The starting design is an 87-residue minibinder that lays an N-terminal loop against its target, the bacterial FdxN element excision controlling factor protein, while its helices meet neighbouring loops and the target's C-terminal tail.

Target sequence: MDTSATYRNIIKQILLKYAQLRPSHGEIRLDVVFDEIRDRYALMQVGWDQGRRIRGNLIYITMQNEKIYIEYDGIEQGITKELILAGIPEQQIILAFLPEPLPALT

Starting design: EKRLIIGPSLPIRKNGISIEISIGRIIKYLKEKYPNASVDELAKLLLEMFPDDDITEENYRSLVEIFVNGDYDSFRDYVFKEYNERQ

Here is the predicted structure of the unmutated complex.
Amino acid sequence: MDTSATYRNIIKQILLKYAQLRPSHGEIRLDVVFDEIRDRYALMQVGWDQGRRIRGNLIYITMQNEKIYIEYDGIEQGITKELILAGIPEQQIILAFLPEPLPALT
Amino acid sequence: EKRLIIGPSLPIRKNGISIEISIGRIIKYLKEKYPNASVDELAKLLLEMFPDDDITEENYRSLVEIFVNGDYDSFRDYVFKEYNERQ
């Protein structure tokens, strides 16, 4: 199994794991949406919380050239550590939800 | 049974473009990267990273302060009430 296939498997398994969990608030369903041809991997949240419509990404990950782009990460602790523990090198993981470069502290 | 804690999203609107950011995750990341940054410094950084037509530096300061001084449920409720119910 090549590197991209290995990373693809890791991403899918982690998102499938989260899809099995019950959200702590609201009446929210978690749906996986995978496009393995274009390497787009989403966990969607769909439902209602306190009368408000909830619909959008909970996690969105894309892959290109063996790099893993975290486009949205709604998990309290973040998903990065889990990806690393599963075998994706930290240098291959890009926090795409942040502007690059980060502004300087002043 | 362990439940999944979902972080709140903050709508960002600038120049007719609207996105949602996971504001709690971003604050947590910035605190980890800049452990000595003050609330004021983090608020200024957020304003620079995510400019918005209506969200001010003081608004970001309040978000950071509530995140740092409260629990996550209080933070989520604040974001939901102040930024998501107004739409």

All structures and outcomes here are computed, so real binding may differ. Each round edits the template, the best design so far, and edits carry forward only where stated. Residues belong to the binder unless marked as the target's.

Round 1. S9 grazes target Y72, and helical R25 forms a salt bridge with target D73. What's the likely effect of S9→L with R25→H?

Prediction: Likely a large loss in binding. No reliable pose emerges. Shorter, mostly neutral histidine probably cannot keep the bridge, though S9→L may contribute.

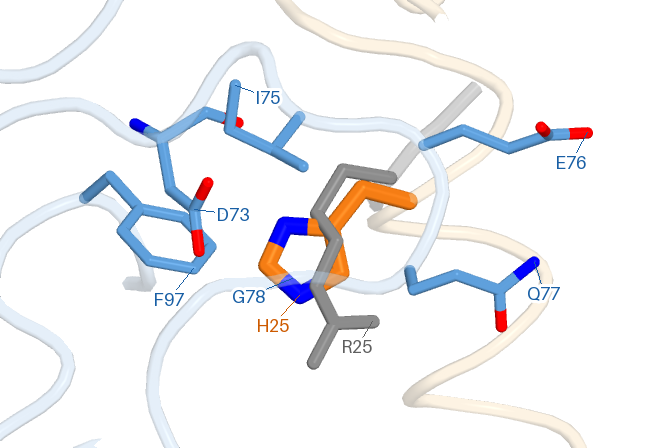
R25→H near target D73 and G78, with the old side chain gray, the new orange and target residues blue. Here and below, any dashes link polar atoms that lie close in one sampled model; the description keeps to bonds found in a majority of the models.

Round 2. I6 rests against target P23 and L58, F80 meets target R52, and N84 has no steady partner. I6→S, F80→H and N84→Q would impair recognition. True?

Prediction: True, recognition would suffer. H80 keeps its partner and Q84 brushes it, but small, polar S6 only skims the target, suggesting lost hydrophobic packing.

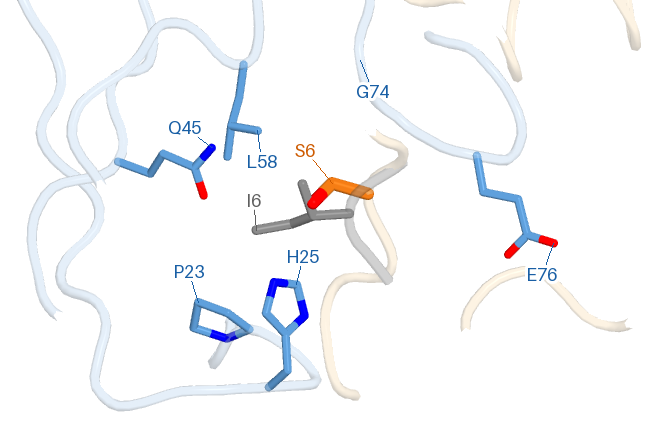
I6→S near target P23 and L58.

Round 3. I6 touches target P23 and L58, while K28 grazes target E76 and Q77. Say we introduce I6→L and K28→Q. Gain, loss, or no real change?

Prediction: A large loss. Q28 has no steady contact, L6 misses target P23, and L4 loses a backbone hydrogen bond to target S24. Side-chain shape may matter as much as hydrophobicity.

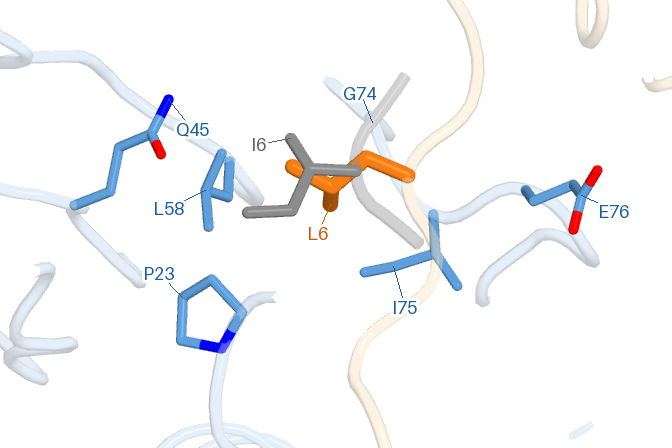
I6→L near target P23 and L58.

Round 4. L4 nestles among target Y18, L21 and I75, and helical L45 meets target P103 and L105. How does the L4→I, L45→I variant compare with the template?

Prediction: It binds much more weakly. Both keep those partners, but position 4 loses one hydrogen bond to target S24, and R3 slips off target R22 and S24. Branching nearer the backbone may disturb the loop.

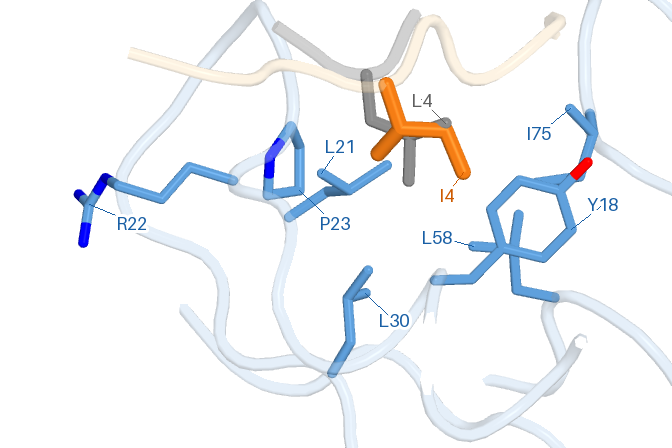
L4→I among target Y18, L21 and I75.

Round 5. I5 lies against target E76, L45 meets the target's tail, and E85 brushes target R52. What consequence do I5→K, L45→I and E85→L have?

Prediction: Binding becomes stronger, and all three carry forward. K5 makes a backbone hydrogen bond with target E76, I45 keeps its contacts, and L85 leans on target R52. Positive charge beside the target's glutamate may help, but no edit is isolated.

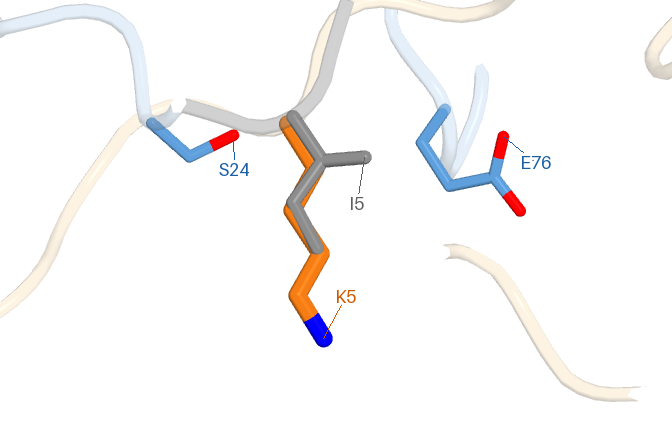
I5→K near target S24 and E76.

Round 6. Helical E41 touches target L105, and L85, near the binder's end, touches target R52. What's the likely effect of E41→Q with L85→K?

Prediction: Likely a gain, so both join the template. The new residues only skim the target, while F80 gains a backbone hydrogen bond to target R52. The contacts offer no clear explanation.

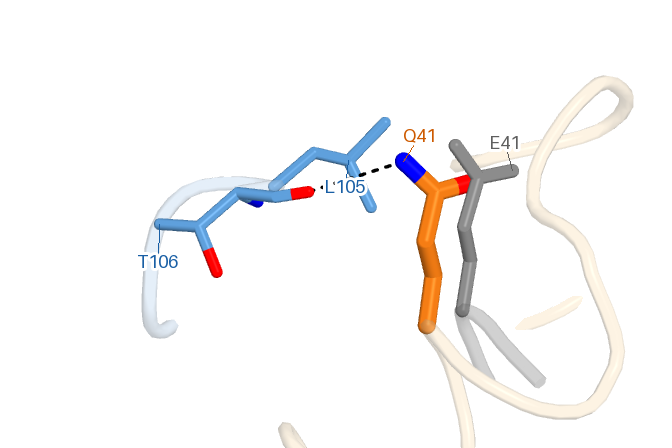
E41→Q near target L105 and T106.

Round 7. Strand residue S22 meets target Y72 and D73, R76 touches target H25 and pairs with target D49, and K85 grazes target R52. S22→H, R76→T and K85→E would impair recognition. True?

Prediction: True, severely. The binder shifts, H22 reaches target F97, T76 turns to target E76, and E85 disengages. Crowding at 22 or the lost salt bridge could be responsible.

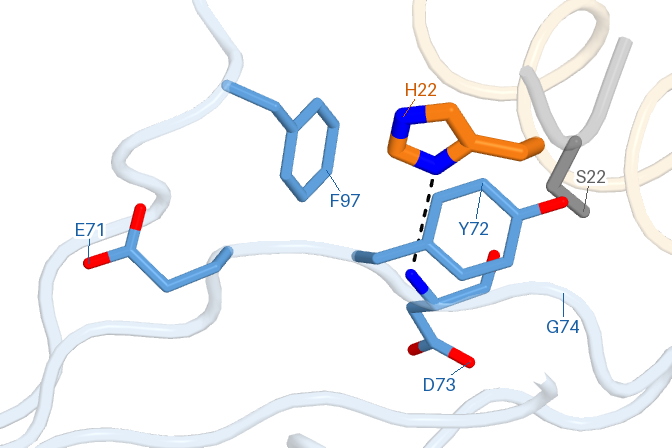
S22→H near target Y72, D73 and F97.

Round 8. G7 hydrogen-bonds to target G74 through its backbone, and I45 touches target P103. Say we introduce G7→W and I45→L. Gain, loss, or no real change?

Prediction: A large gain, and both are kept. W7 retains that bond, covers target G74 and E76, and hydrogen-bonds to the backbone of target I75 and E76. L45 keeps the same partner, so the large indole ring is the likelier cause, though untested alone.

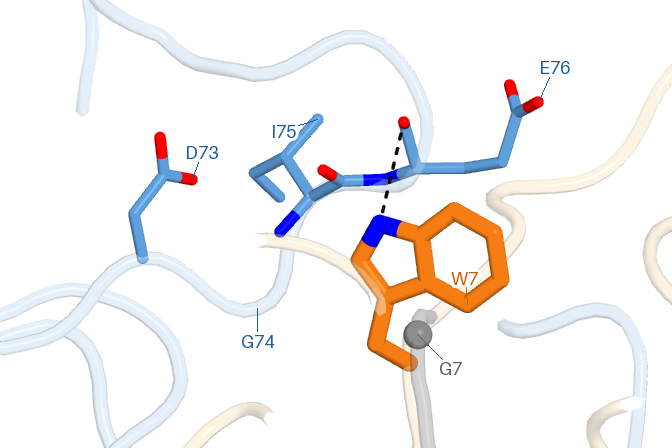
G7→W near target G74, I75 and E76.

Round 9. I6 contacts target P23 and L58, and strand residue I21 brushes target Y72. How does the I6→Q, I21→F variant compare with the template?

Prediction: It binds much more weakly. F21 remains peripheral, Q6 misses target P23, and L4 leaves target I75. A polar amide probably suits this hydrophobic patch poorly.

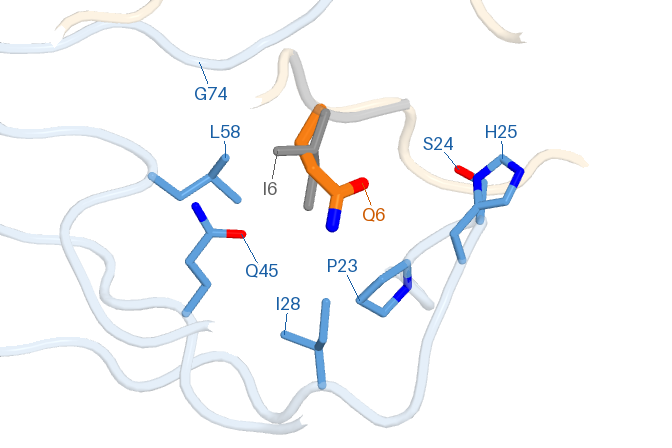
I6→Q near target P23 and L58.

Round 10. K5 adjoins target E76, and helical R76 meets target H25 and D49. What consequence do K5→W and R76→L have?

Prediction: Binding becomes weaker. W5 adds contact with target S24, but L76 cannot form the salt bridge. Removing positive charges beside acidic residues plausibly hurts.

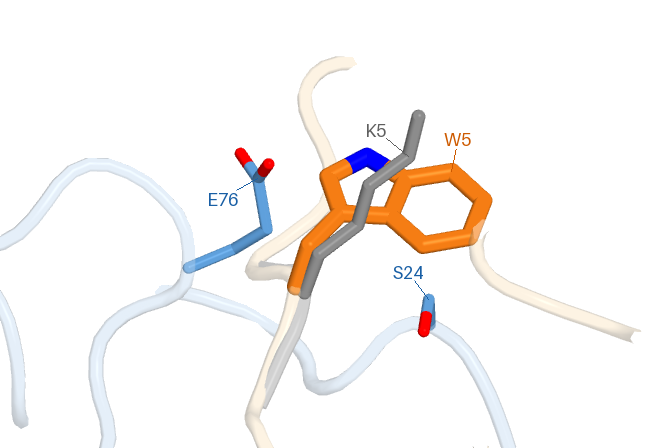
K5→W near target S24 and E76.

Round 11. R3 lies along target R22, P23 and S24, and W7 covers target G74 and E76. What's the likely effect of R3→E with W7→S?

Prediction: Likely a loss. E3 keeps only target S24, and S7 only target G74. The lost contacts seem to outweigh any relief of repulsion between the arginines.

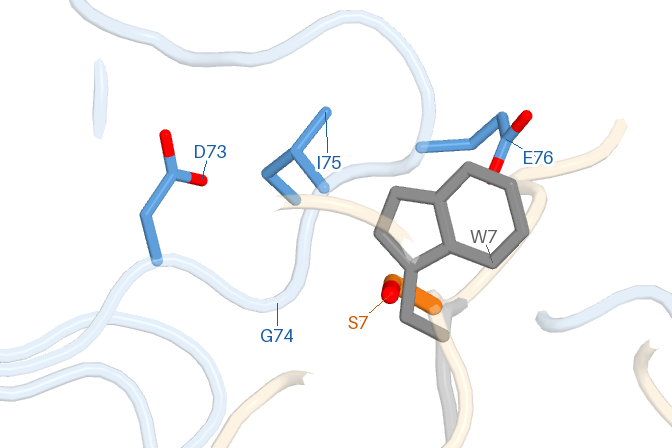
W7→S near target G74, I75 and E76.

Round 12. L45 touches target P103, and R76 pairs with target D49. L45→F and R76→Y would impair recognition. True?

Prediction: True. F45 also reaches target L105, but M49 leaves target L102, and Y76 replaces the salt bridge with a hydrogen bond. Either change could explain the decline.

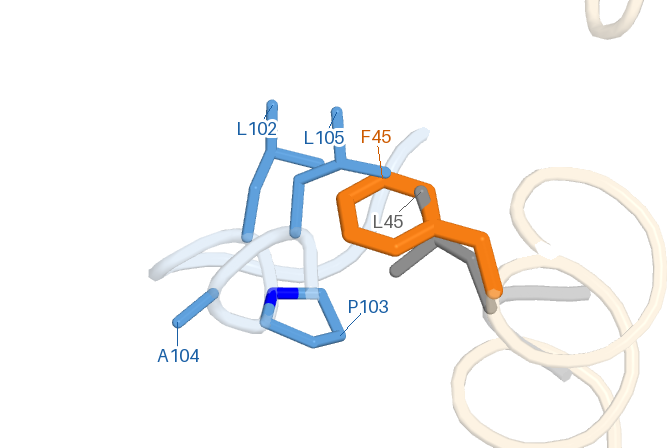
L45→F near target P103 and L105.

Round 13. K5 meets target E76, helical I26 sits against target F97 and L98, and E48 touches target P103. Say we introduce K5→N, I26→F and E48→V. Gain, loss, or no real change?

Prediction: A large loss. All keep their partners, and N5 adds hydrogen bonds, so contacts don't explain it. Lost charge at 5 or extra bulk at 26 might.

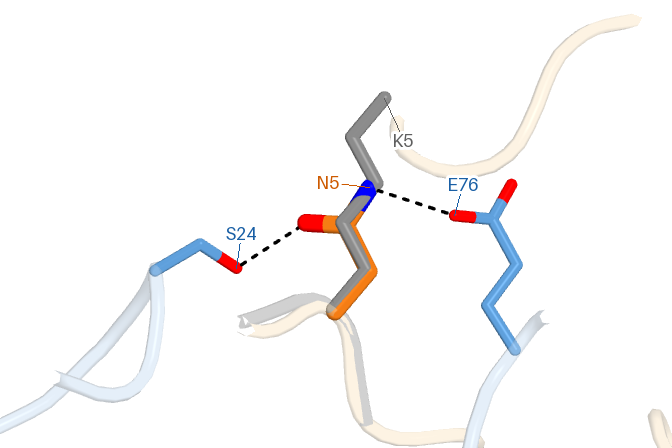
K5→N near target S24 and E76.

Round 14. E1 grazes target R22, I26 contacts target F97 and L98, and K81 has no steady partner. How does the E1→G, I26→A, K81→R variant compare with the template?

Prediction: It binds more weakly. G1 and R81 make no lasting contact, and A26 scarcely reaches target L98. Alanine is probably too small for this hydrophobic surface.

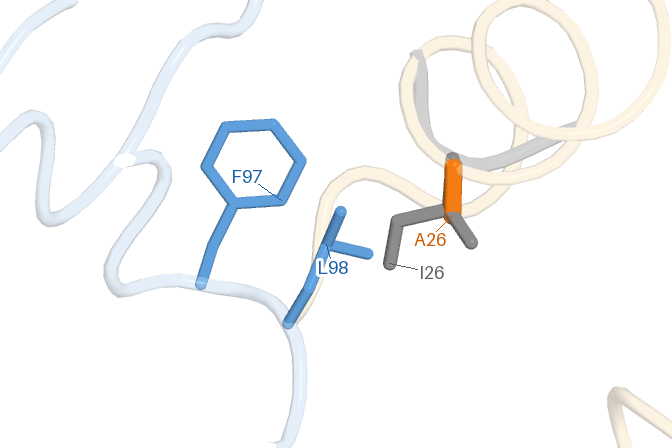
I26→A near target F97 and L98.

Round 15. R3 follows target R22 to S24, I26 meets target F97 and L98, and Q41 brushes the target's tail. What consequence do R3→W, I26→Y and Q41→L have?

Prediction: Binding becomes much weaker. The binder cannot be placed reliably. Bulky rings may not fit at 3 or 26, but the cause is unresolved.

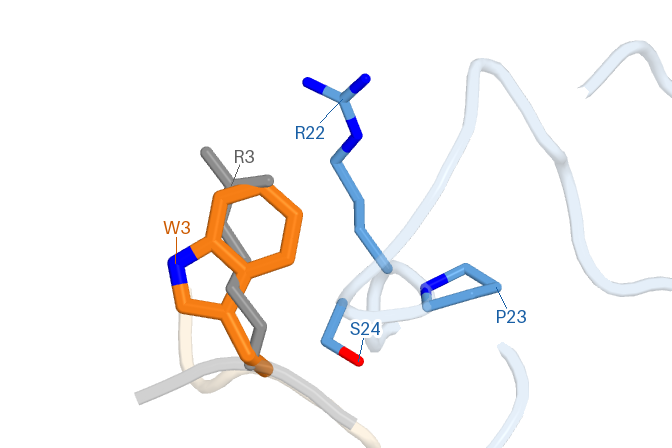
R3→W near target R22, P23 and S24.

Round 16. L4 sits among target Y18, L21 and I75, K5 by target E76, and L45 on target P103. What's the likely effect of L4→I, K5→I and L45→I?

Prediction: Likely a loss. I45 adds target L105, and I5 keeps the backbone bond to target E76, which therefore doesn't require lysine. I4 again lacks one hydrogen bond to target S24, hinting that leucine fits better.

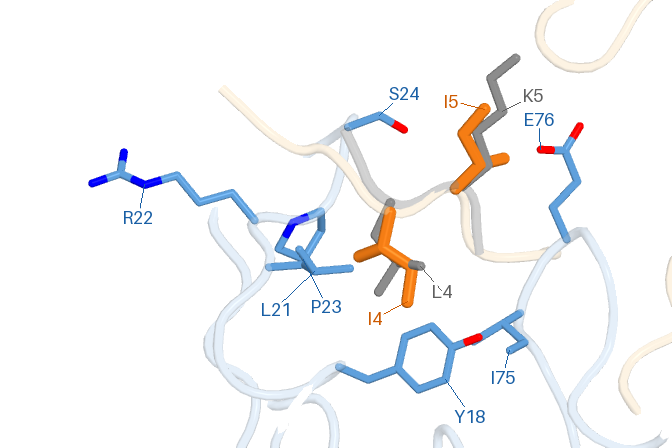
L4→I and K5→I near target L21, S24 and E76.

Round 17. Loop residue Y34 touches target L105, the binder's D73 grazes target H25, and R76 pairs with target D49. Y34→H, D73→G and R76→Q would impair recognition. True?

Prediction: True. H34 keeps its partner, G73 has none, and Q76 touches only target H25. The missing salt bridge is again a plausible cause.

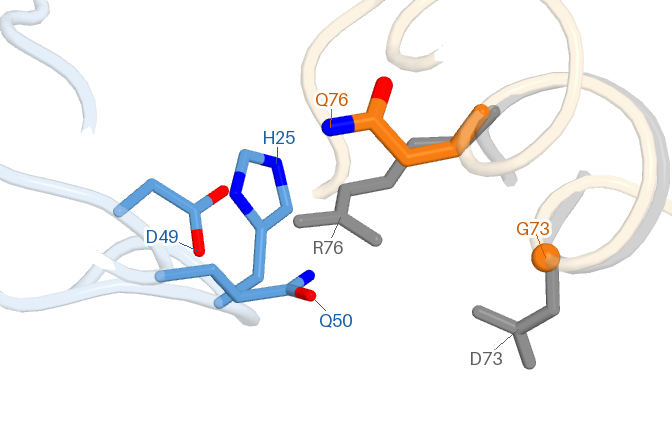
R76→Q and D73→G near target H25 and D49.

Round 18. I6 contacts target P23 and L58, and helical E48 touches target P103. Say we introduce I6→R and E48→F. Gain, loss, or no real change?

Prediction: A large loss. F48 keeps its partner, while R6 hydrogen-bonds to target H25 and Q45 but leaves target P23. Those bonds probably cannot repay placing a charge in a hydrophobic site.

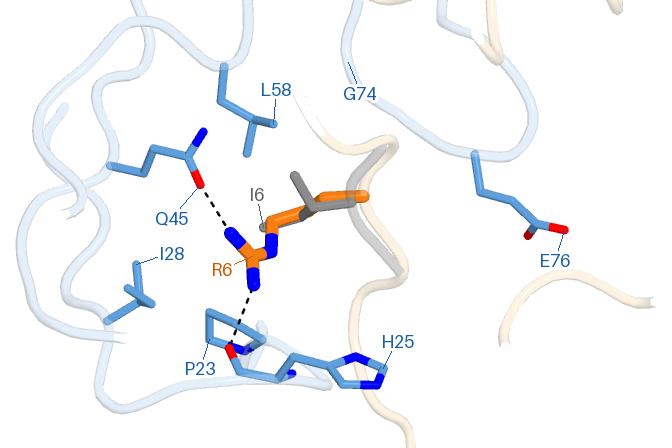
I6→R near target P23, H25, Q45 and L58.

The best design is the template from round 8, predicted to bind far better than the start. It carries I5→K, G7→W, E41→Q and E85→K, with L45 restored.

Final design: EKRLKIWPSLPIRKNGISIEISIGRIIKYLKEKYPNASVDQLAKLLLEMFPDDDITEENYRSLVEIFVNGDYDSFRDYVFKEYNKRQ

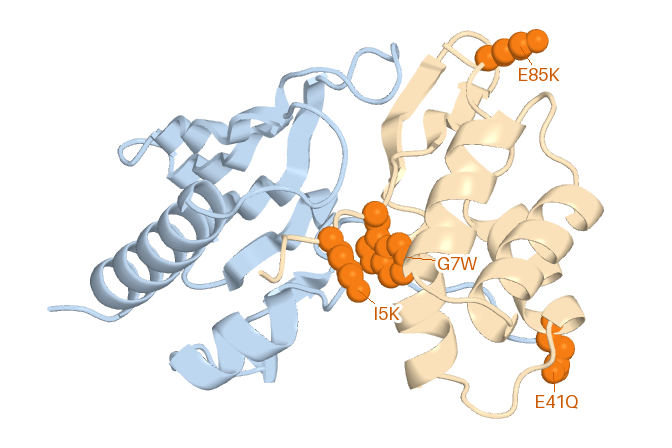
The final complex, with the target pale blue, the binder pale orange and side chains that differ from the start as orange spheres.

Because edits come in groups, preferences at single positions are inferences. The predictions favor a loop held by backbone hydrogen bonds, with leucine at 4 and isoleucine at 6 against hydrophobic residues, lysine at 5 beside target E76, and tryptophan at 7 across target G74 to E76. They also favor arginines at 25 and 76, paired with target D73 and D49, and a medium-sized aliphatic residue at 26 against target F97 and L98. They argue against altered branching at 4 or 6, polar residues at 6, small ones at 7, aromatic or tiny ones at 26, and giving up either salt bridge.